# Nanobody mutations against an Aromia moschata retrotransposon gag domain-containing protein

Target, the retrotransposon gag domain-containing protein of Aromia moschata (possibly a single domain): MATSLVISLRGQALEILQSIPEEQQNDYDRIVGSLEIKYGHKYLRQLYQSQIKSRQQRSNESLQEYEADIEQLVHLAYPQAPKDFLEQISIHTFIDELVDTEMQQALRLGRHTQVRVSDALVAALEFKAAKEASRSYKSRRCLNKRA

Starting nanobody, numbered sequentially along the chain: QVQLVESGGGLVQAGGSLRLSCAASGRTFSTIFMGWFRQAQGKEREFVATINWRTGNAYYTNSVKGRFTISRDDATNTVYLQMNSLKPEDTAIYYCAALVRITGDSLMSPETYQYWGQGTQVTVSS

Predicted starting complex, target first:
């Protein structure tokens, strides 16, 4: 099953999946082909572009899952764009809707160092590592002073 | 595939120093982070330090900050852990680990790293 595509097109994918024979529903190329037949290439690109604008990191979604879905959506939304353009859209999309607002601000401050969206993902993981160490230190100091 | 070989472990008195080395070979250009984890007898494997291979940015667990330094040498694909002011509670098997694909959600979790060395024993006597 092309899980990322199905998730990205959840409502419309369900309608299309019902029209595809069961033995073909796990074939990514056939799912995309059926969507192109029914909706046309121009409409699909606009649909994906709209999904990028509304994409938010879910509270139960890992950073890696969130980043991977954004890369796929951006590739589908702009299939003929240069790679540099795709990376910039992916970076902005990734940062703008992070559920952790402190992480979001930190990544915006370091934005100039991010050439690929994978750079933003690495920076997010580094932010978590630094924040976890800081939280543990503050909690220990707070407990010691109040005890 | 990445192969990791640790060296430099041993017995040292409290207050002493050791330098651990981890030589990486194989498809090392895909490495994103290299780290050190340790496991004391009867305890779970815990994070010690990790270094971003490209930038050299390093991150440490609180109990080793100021005492341990992780560093890298690109020319030899080797990561080091300089351990100073050693304490008996630093006694553990130390493991080198490589992160080549981001499949986890934390740099401090062992499951985020794909390749591991065999481990080297560090024993700190009082």
């Amino acid at each position: 099953m092309a899980t990322s595509l199905v998730i990205s097109l959840r409502g419309q994918a369900l309608e299309i999946l019902q029209s595809i024979p069961e033995e073909q529903q796990n074939d990514y190329d056939r799912i995309v082909g059926s969507l192109e037949i029914k909706y046309g290439h121009k409409y699909l690109r606009q649909l994906y572009q709209s999904q990028i604008k509304s994409r938010q990191q879910r509270s139960n979604e890992s950073l890696q899952e969130y980043e991977a879905d954004i890369e796929q959506l951006v590739h589908l939304a702009y299939p003929q764009a240069p790679k540099d353009f795709l990376e910039q859209i992916s970076i902005h999309t990734f940062i703008d809707e992070l559920v952790d607002t402190e992480m979001q601000q930190a990544l915006r401050l370091g934005r100039h160092t991010q050439v690929r969206v994978s750079d933003a993902l690495v920076a997010a993981l580094e932010f978590k590592a630094a924040k976890e160490a800081s939280r543990s230190y503050k909690s220990r100091r707070c407990l010691n002073k109040r005890a | 595939q990445v192969q990791l070989v640790e060296s430099g472990g041993g017995l040292v008195q409290a207050g002493g120093s050791l330098r651990l080395s981890c030589a990486a070979s194989g498809r090392t250009f895909s490495t994103i982070f290299m780290g050190w984890f340790r496991q004391a007898q009867g305890k779970e494997r815990e994070f010690v330090a990790t270094i971003n291979w490209r930038t050299g940015n390093a991150y440490y667990t609180n109990s080793v900050k100021g005492r341990f330094t992780i560093s890298r040498d690109d020319a030899t694909n080797t990561v080091y852990l300089q351990m100073n002011s050693l304490k008996p509670e630093d006694t553990a098997i130390y493991y080198c680990a490589a992160l080549v694909r981001i499949t986890g959600d934390s740099l401090m979790s062992p499951e985020t790293y794909q390749y591991w060395g065999q481990g080297t024993q560090v024993t700190v006597s009082s």

All structures and effects on binding are computational predictions, not measurements.

## L107->G

Binder L107, in CDR3, packs against target L125, E126 and A129. Replacing it with glycine makes predicted affinity fall sharply. The mutant has no reliable pose, probably because glycine leaves this helical surface uncovered.

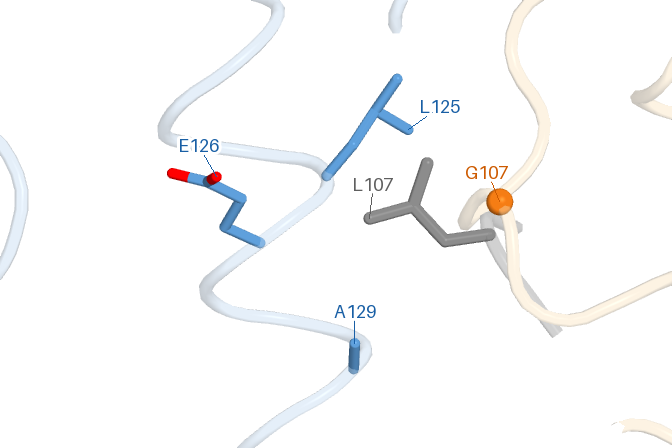
L107->G overlaid on the earlier pose near target L125, E126 and A129, with the old side chain gray, the new orange and target residues blue. The close-ups each come from a single predicted structure, whose polar contacts are dashed; the text follows the consensus of the predictions, so the two can differ.

## F33->Y

In CDR1, F33 rests on target V122 and E126. Tyrosine is predicted to impair binding severely. No convincing complex emerges, suggesting that the site cannot accommodate the extra hydroxyl.

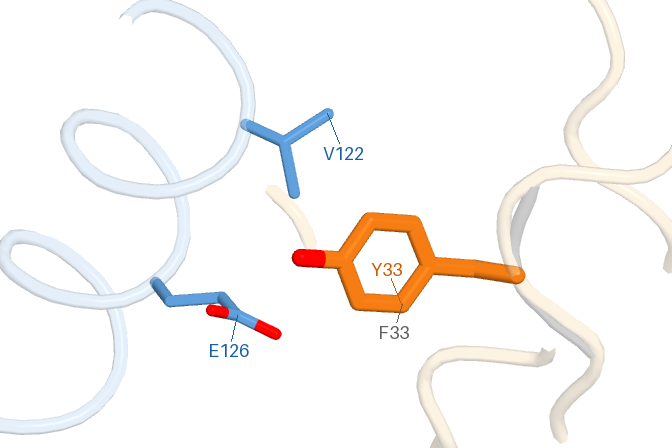
F33->Y overlaid on the earlier pose, with target V122 and E126.

## N52->E/Y59->E/D105->Y/L107->R

Binder N52 hydrogen-bonds to target E126, while Y59 and L107 pack on that helix. Binder D105 forms a salt bridge with target K128 and a hydrogen bond to the L63 backbone. The four mutations are expected to hurt badly, and the pose becomes uncertain. Crowding acids around target E126 and losing the salt bridge are both plausible causes.

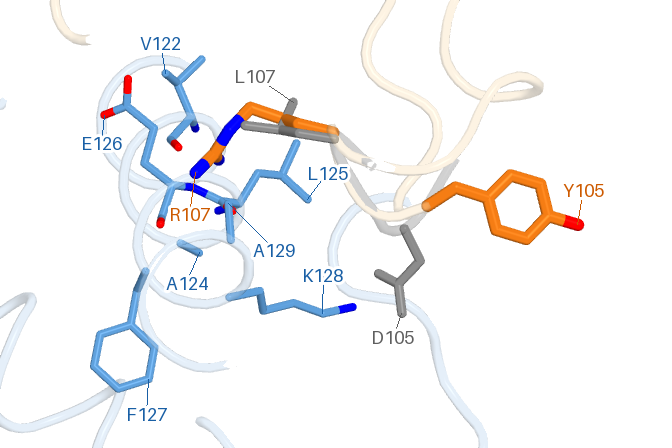
D105->Y and L107->R overlaid on the earlier pose, with target V122 and A124 through A129.

## R54->M/Y59->I

In CDR2, R54 only grazes target D119, and Y59 lies against target E126 and A129. Predicted affinity rises, making this mutant the best design so far. M54 finds no stable partner, while I59 keeps both packing contacts. A compact aliphatic group may suit that surface, but neither mutation is tested alone.

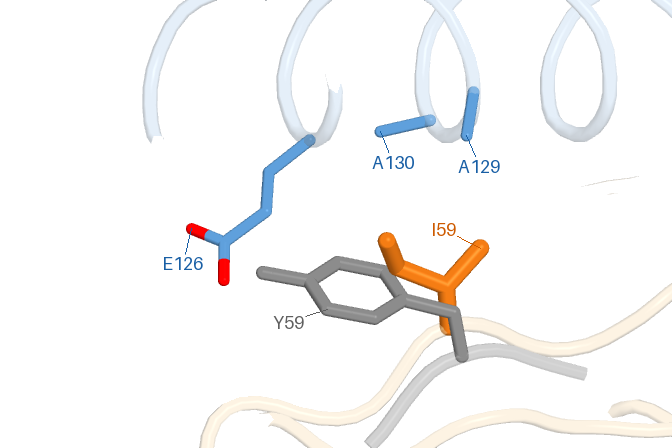
Y59->I beside target E126, A129 and A130.

## I32->P/T103->S

Binder I32 brushes target V122, and T103 has no lasting contact. This pair is predicted to impair binding. P32 packs on target V122 and S103 approaches Q64, but binder I102 and L107 lose target L125 and E126, respectively. Altered loop geometry may outweigh the gains, which include a hydrogen bond from binder N57 to target E126.

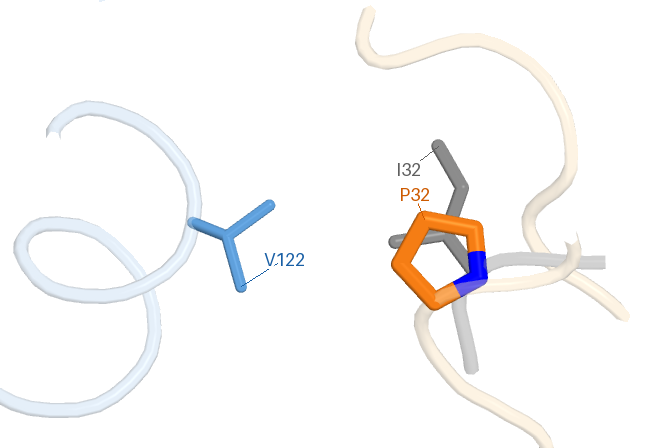
I32->P beside target V122.

## I32->Y

Tyrosine replaces I32, with its light touch on target V122. Predicted affinity is essentially unchanged, so the mutation is not kept. The larger ring packs on target V122, but binder I102 loses target L125, perhaps cancelling the gain.

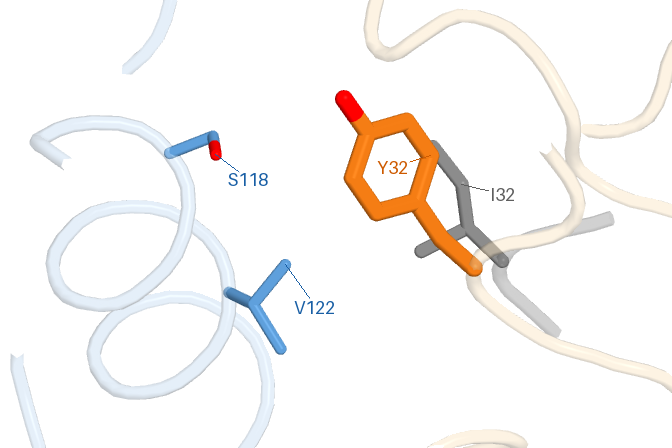
I32->Y beside target S118 and V122.

## I32->Y/M54->R/G104->S/S106->D

Binder M54 has no steady partner, while I32, G104 and S106 only skim the target, at V122, Q64 and L125/E132, respectively. The combination is predicted to improve binding and becomes the best design so far.

Y32 packs on target S118 and V122, and the restored R54 forms a salt bridge with target D119. Binder D105 adds packing on target L63 and L125 and a hydrogen bond to the Q64 backbone. These gains may offset a few lost CDR3 contacts and the like charges of binder D106 and target E132. No single mutation can be credited.

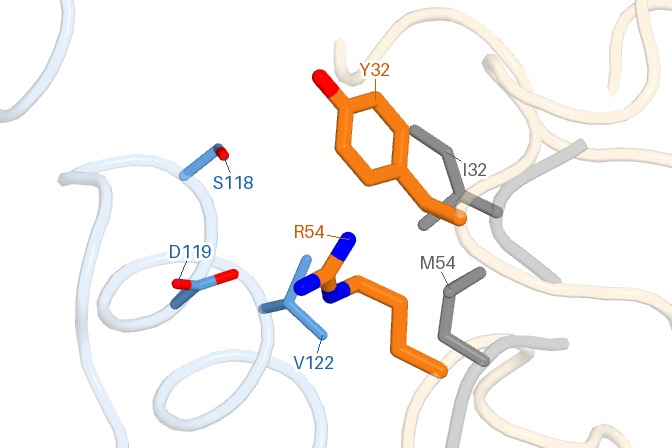
I32->Y and M54->R beside target S118, D119 and V122.

## N57->K/I59->N

Binder N57 and I59 both pack on target E126, and I59 also covers A129. With lysine and asparagine, predicted affinity falls. Both new side chains make only glancing contact, and K57 forms no salt bridge with target E126. Looser packing is the likely cost.

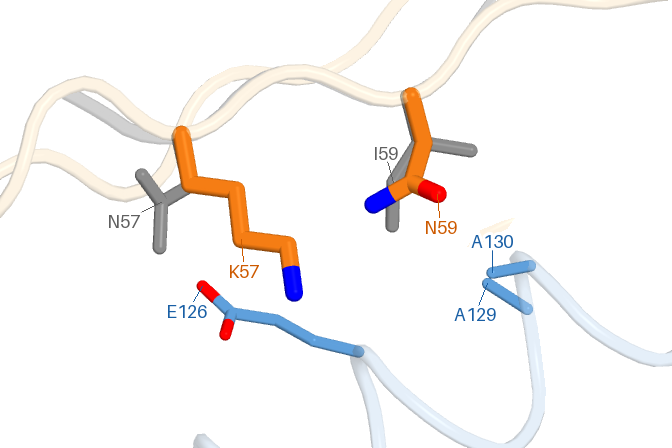
I59->N and N57->K beside target E126, A129 and A130.

## R54->H/N57->V/T103->I/D105->R

Binder R54 and D105 form salt bridges with target D119 and K128, N57 lies on target E126, and T103 grazes target Q64. A large drop in predicted affinity follows, with no dependable pose. Both salt bridges are presumably lost, and R105 would bring a positive charge up to target K128.

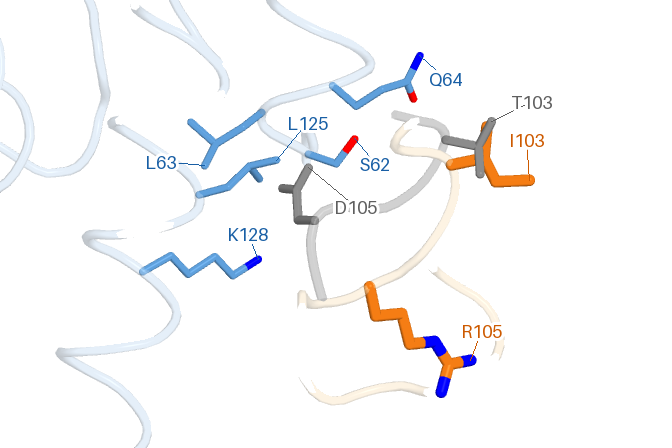
D105->R and T103->I overlaid on the earlier pose, with target S62, L63, Q64, L125 and K128.

## Y32->K/T103->D/S104->D/D105->T

Binder Y32 covers target S118 and V122, T103 and S104 skim target Q64, and D105 links the target's L63 and Q64 backbone to K128. The mutant is expected to hurt binding greatly. K32 keeps only target V122. T105 hydrogen-bonds to target K128 but lacks the salt bridge and backbone bonds. Neither new aspartate replaces them, suggesting that the charge needs precise placement.

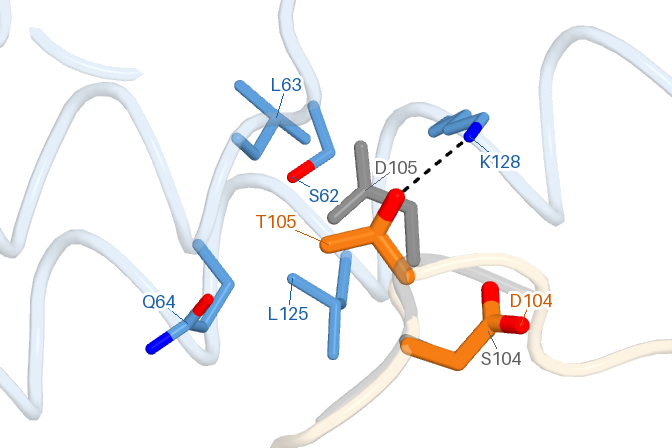
D105->T and S104->D beside target S62, L63, Q64, L125 and K128.

## D105->E

Binder D105 bonds to target K128 and the L63 and Q64 backbone, and packs on L125. Lengthening it by one methylene is predicted to impair binding. E105 keeps the salt bridge but no longer packs on target L125, and binder I102 loses target Q64. Charge alone seems insufficient, with the shorter aspartate fitting better.

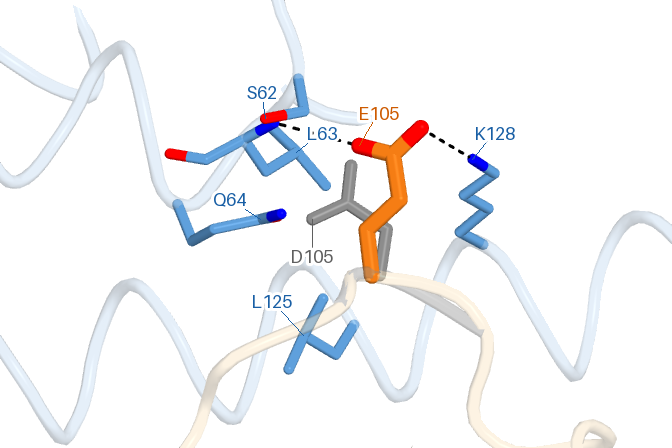
D105->E beside target S62, L63, Q64, L125 and K128.

## N57->S/L107->N

Binder N57 packs on target E126, and L107 on target L125 and A129. Predicted affinity falls steeply, and no pose can be trusted. A polar amide at binder position 107 probably suits this nonpolar patch poorly, though S57 may contribute.

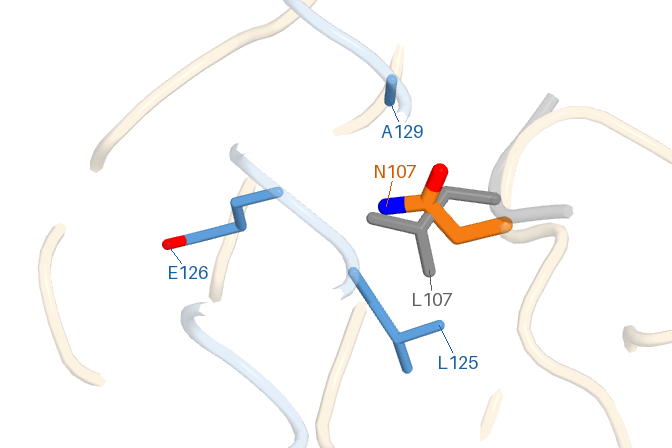
L107->N beside target L125, E126 and A129.

## F33->L/R54->G/S104->A/D105->S

Binder F33 sits on target V122 and E126, S104 brushes target Q64 and L125, and R54 and D105 supply the salt bridges. These mutations are predicted to impair binding heavily. L33 loses target E126, G54 has no steady contact, and S105 makes only a hydrogen bond from its backbone to target K128. Losing both charge pairs probably explains much of the decline.

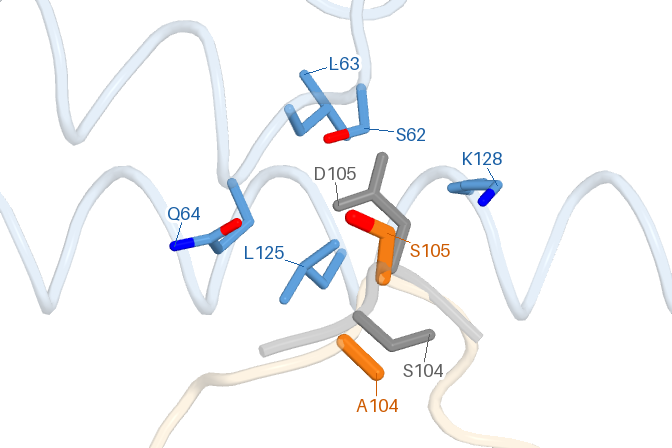
D105->S and S104->A beside target S62, L63, Q64, L125 and K128.

## I59->Y/D105->P

Binder I59 covers target E126 and A129, while D105 holds target K128 and the L63 and Q64 backbone. The pair is expected to hurt severely, leaving the pose unresolved. Since the starting design docks with Y59, the likelier cause is proline, which removes the carboxylate and constrains the loop.

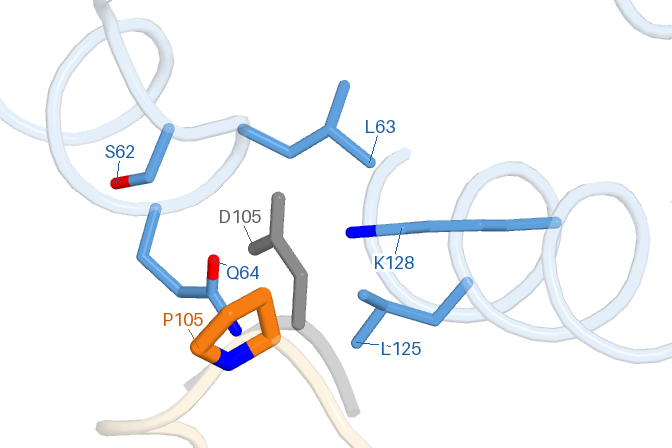
D105->P beside target S62, L63, Q64, L125 and K128.

## L107->G

In the best design so far, L107 packs on target L125 and A129. Glycine again makes predicted affinity fall sharply. G107 hardly reaches target L125, the pose shifts, and binder I102 and D105 both lose contacts with target Q64. The leucine appears to hold the surrounding CDR3 in place.

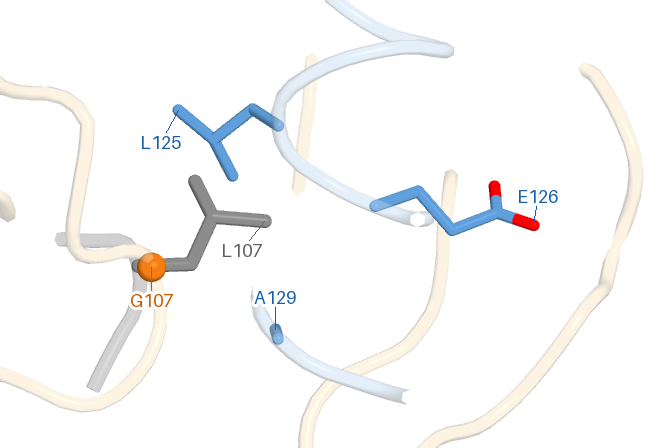
L107->G beside target L125, E126 and A129.

## F33->I

Binder F33 packs against target V122 and E126. With isoleucine, predicted affinity rises, and this mutant becomes the best design so far. I33 keeps both contacts, and binder L107 regains target E126, although I102 loses target L125. The smaller, branched side chain may let the helix sit more snugly.

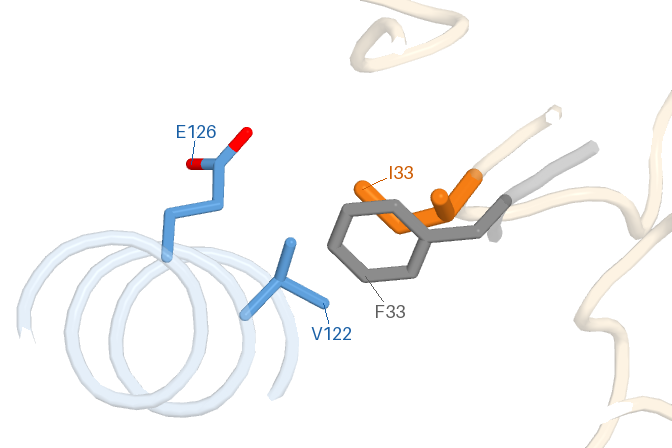
F33->I beside target V122 and E126.

## I33->L/R54->Q/N57->R/D105->E

Binder I33 packs on target V122 and E126, N57 hydrogen-bonds to target E126, and R54 and D105 pair with target D119 and K128. The mutant is predicted to impair binding markedly. E105 stays well connected, but Q54 loses its salt bridge, L33 loses target E126, and R57 only grazes it. These losses probably add to the cost seen with D105->E alone.

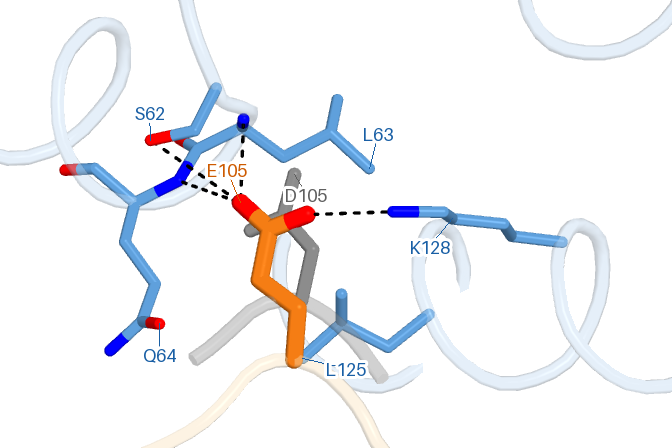
D105->E beside target S62, L63, Q64, L125 and K128.

## The final design and what the target wants

The best design overall carries I32->Y/F33->I/Y59->I/G104->S/S106->D. Its modelled interface is confident, and its predicted affinity is far above that of the start.

Final sequence: QVQLVESGGGLVQAGGSLRLSCAASGRTFSTYIMGWFRQAQGKEREFVATINWRTGNAIYTNSVKGRFTISRDDATNTVYLQMNSLKPEDTAIYYCAALVRITSDDLMSPETYQYWGQGTQVTVSS

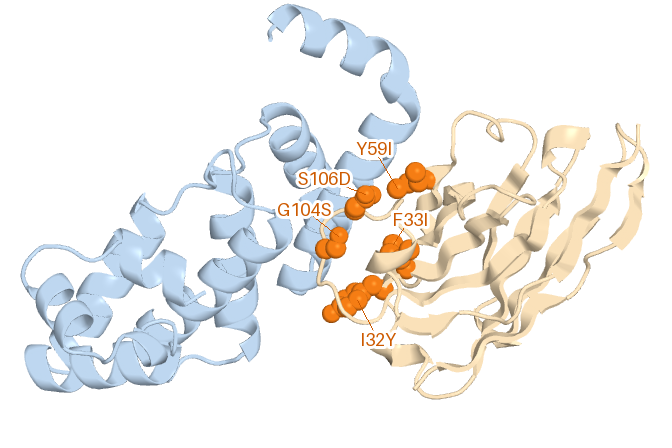
The final complex, with the target pale blue, the binder pale orange and side chains that differ from the start as orange spheres.

The predictions favor nonpolar packing along the target helix bearing V122, L125 and A129, flanked by two salt bridges. Binder L107 and I33 have the clearest support from single mutations. Binder Y32, I59, I102 and M108 extend the packing, although Y32 is neutral alone and the others are not tested individually.

Binder position 105 favors aspartate, which reaches both target K128 and the L63 and Q64 backbone. R54 pairs with target D119, though one improved design does without it. The neutral amides of binder N52 and N57 hydrogen-bond to target E126, whereas lysine and arginine at 57 make little contact.

The predictions argue against glycine at binder position 107, tyrosine at 33, and even glutamate at 105. Polar residues at 59 or 107, leucine at 33 and other replacements at 105 also look unfavorable, but that evidence comes only from combined mutations.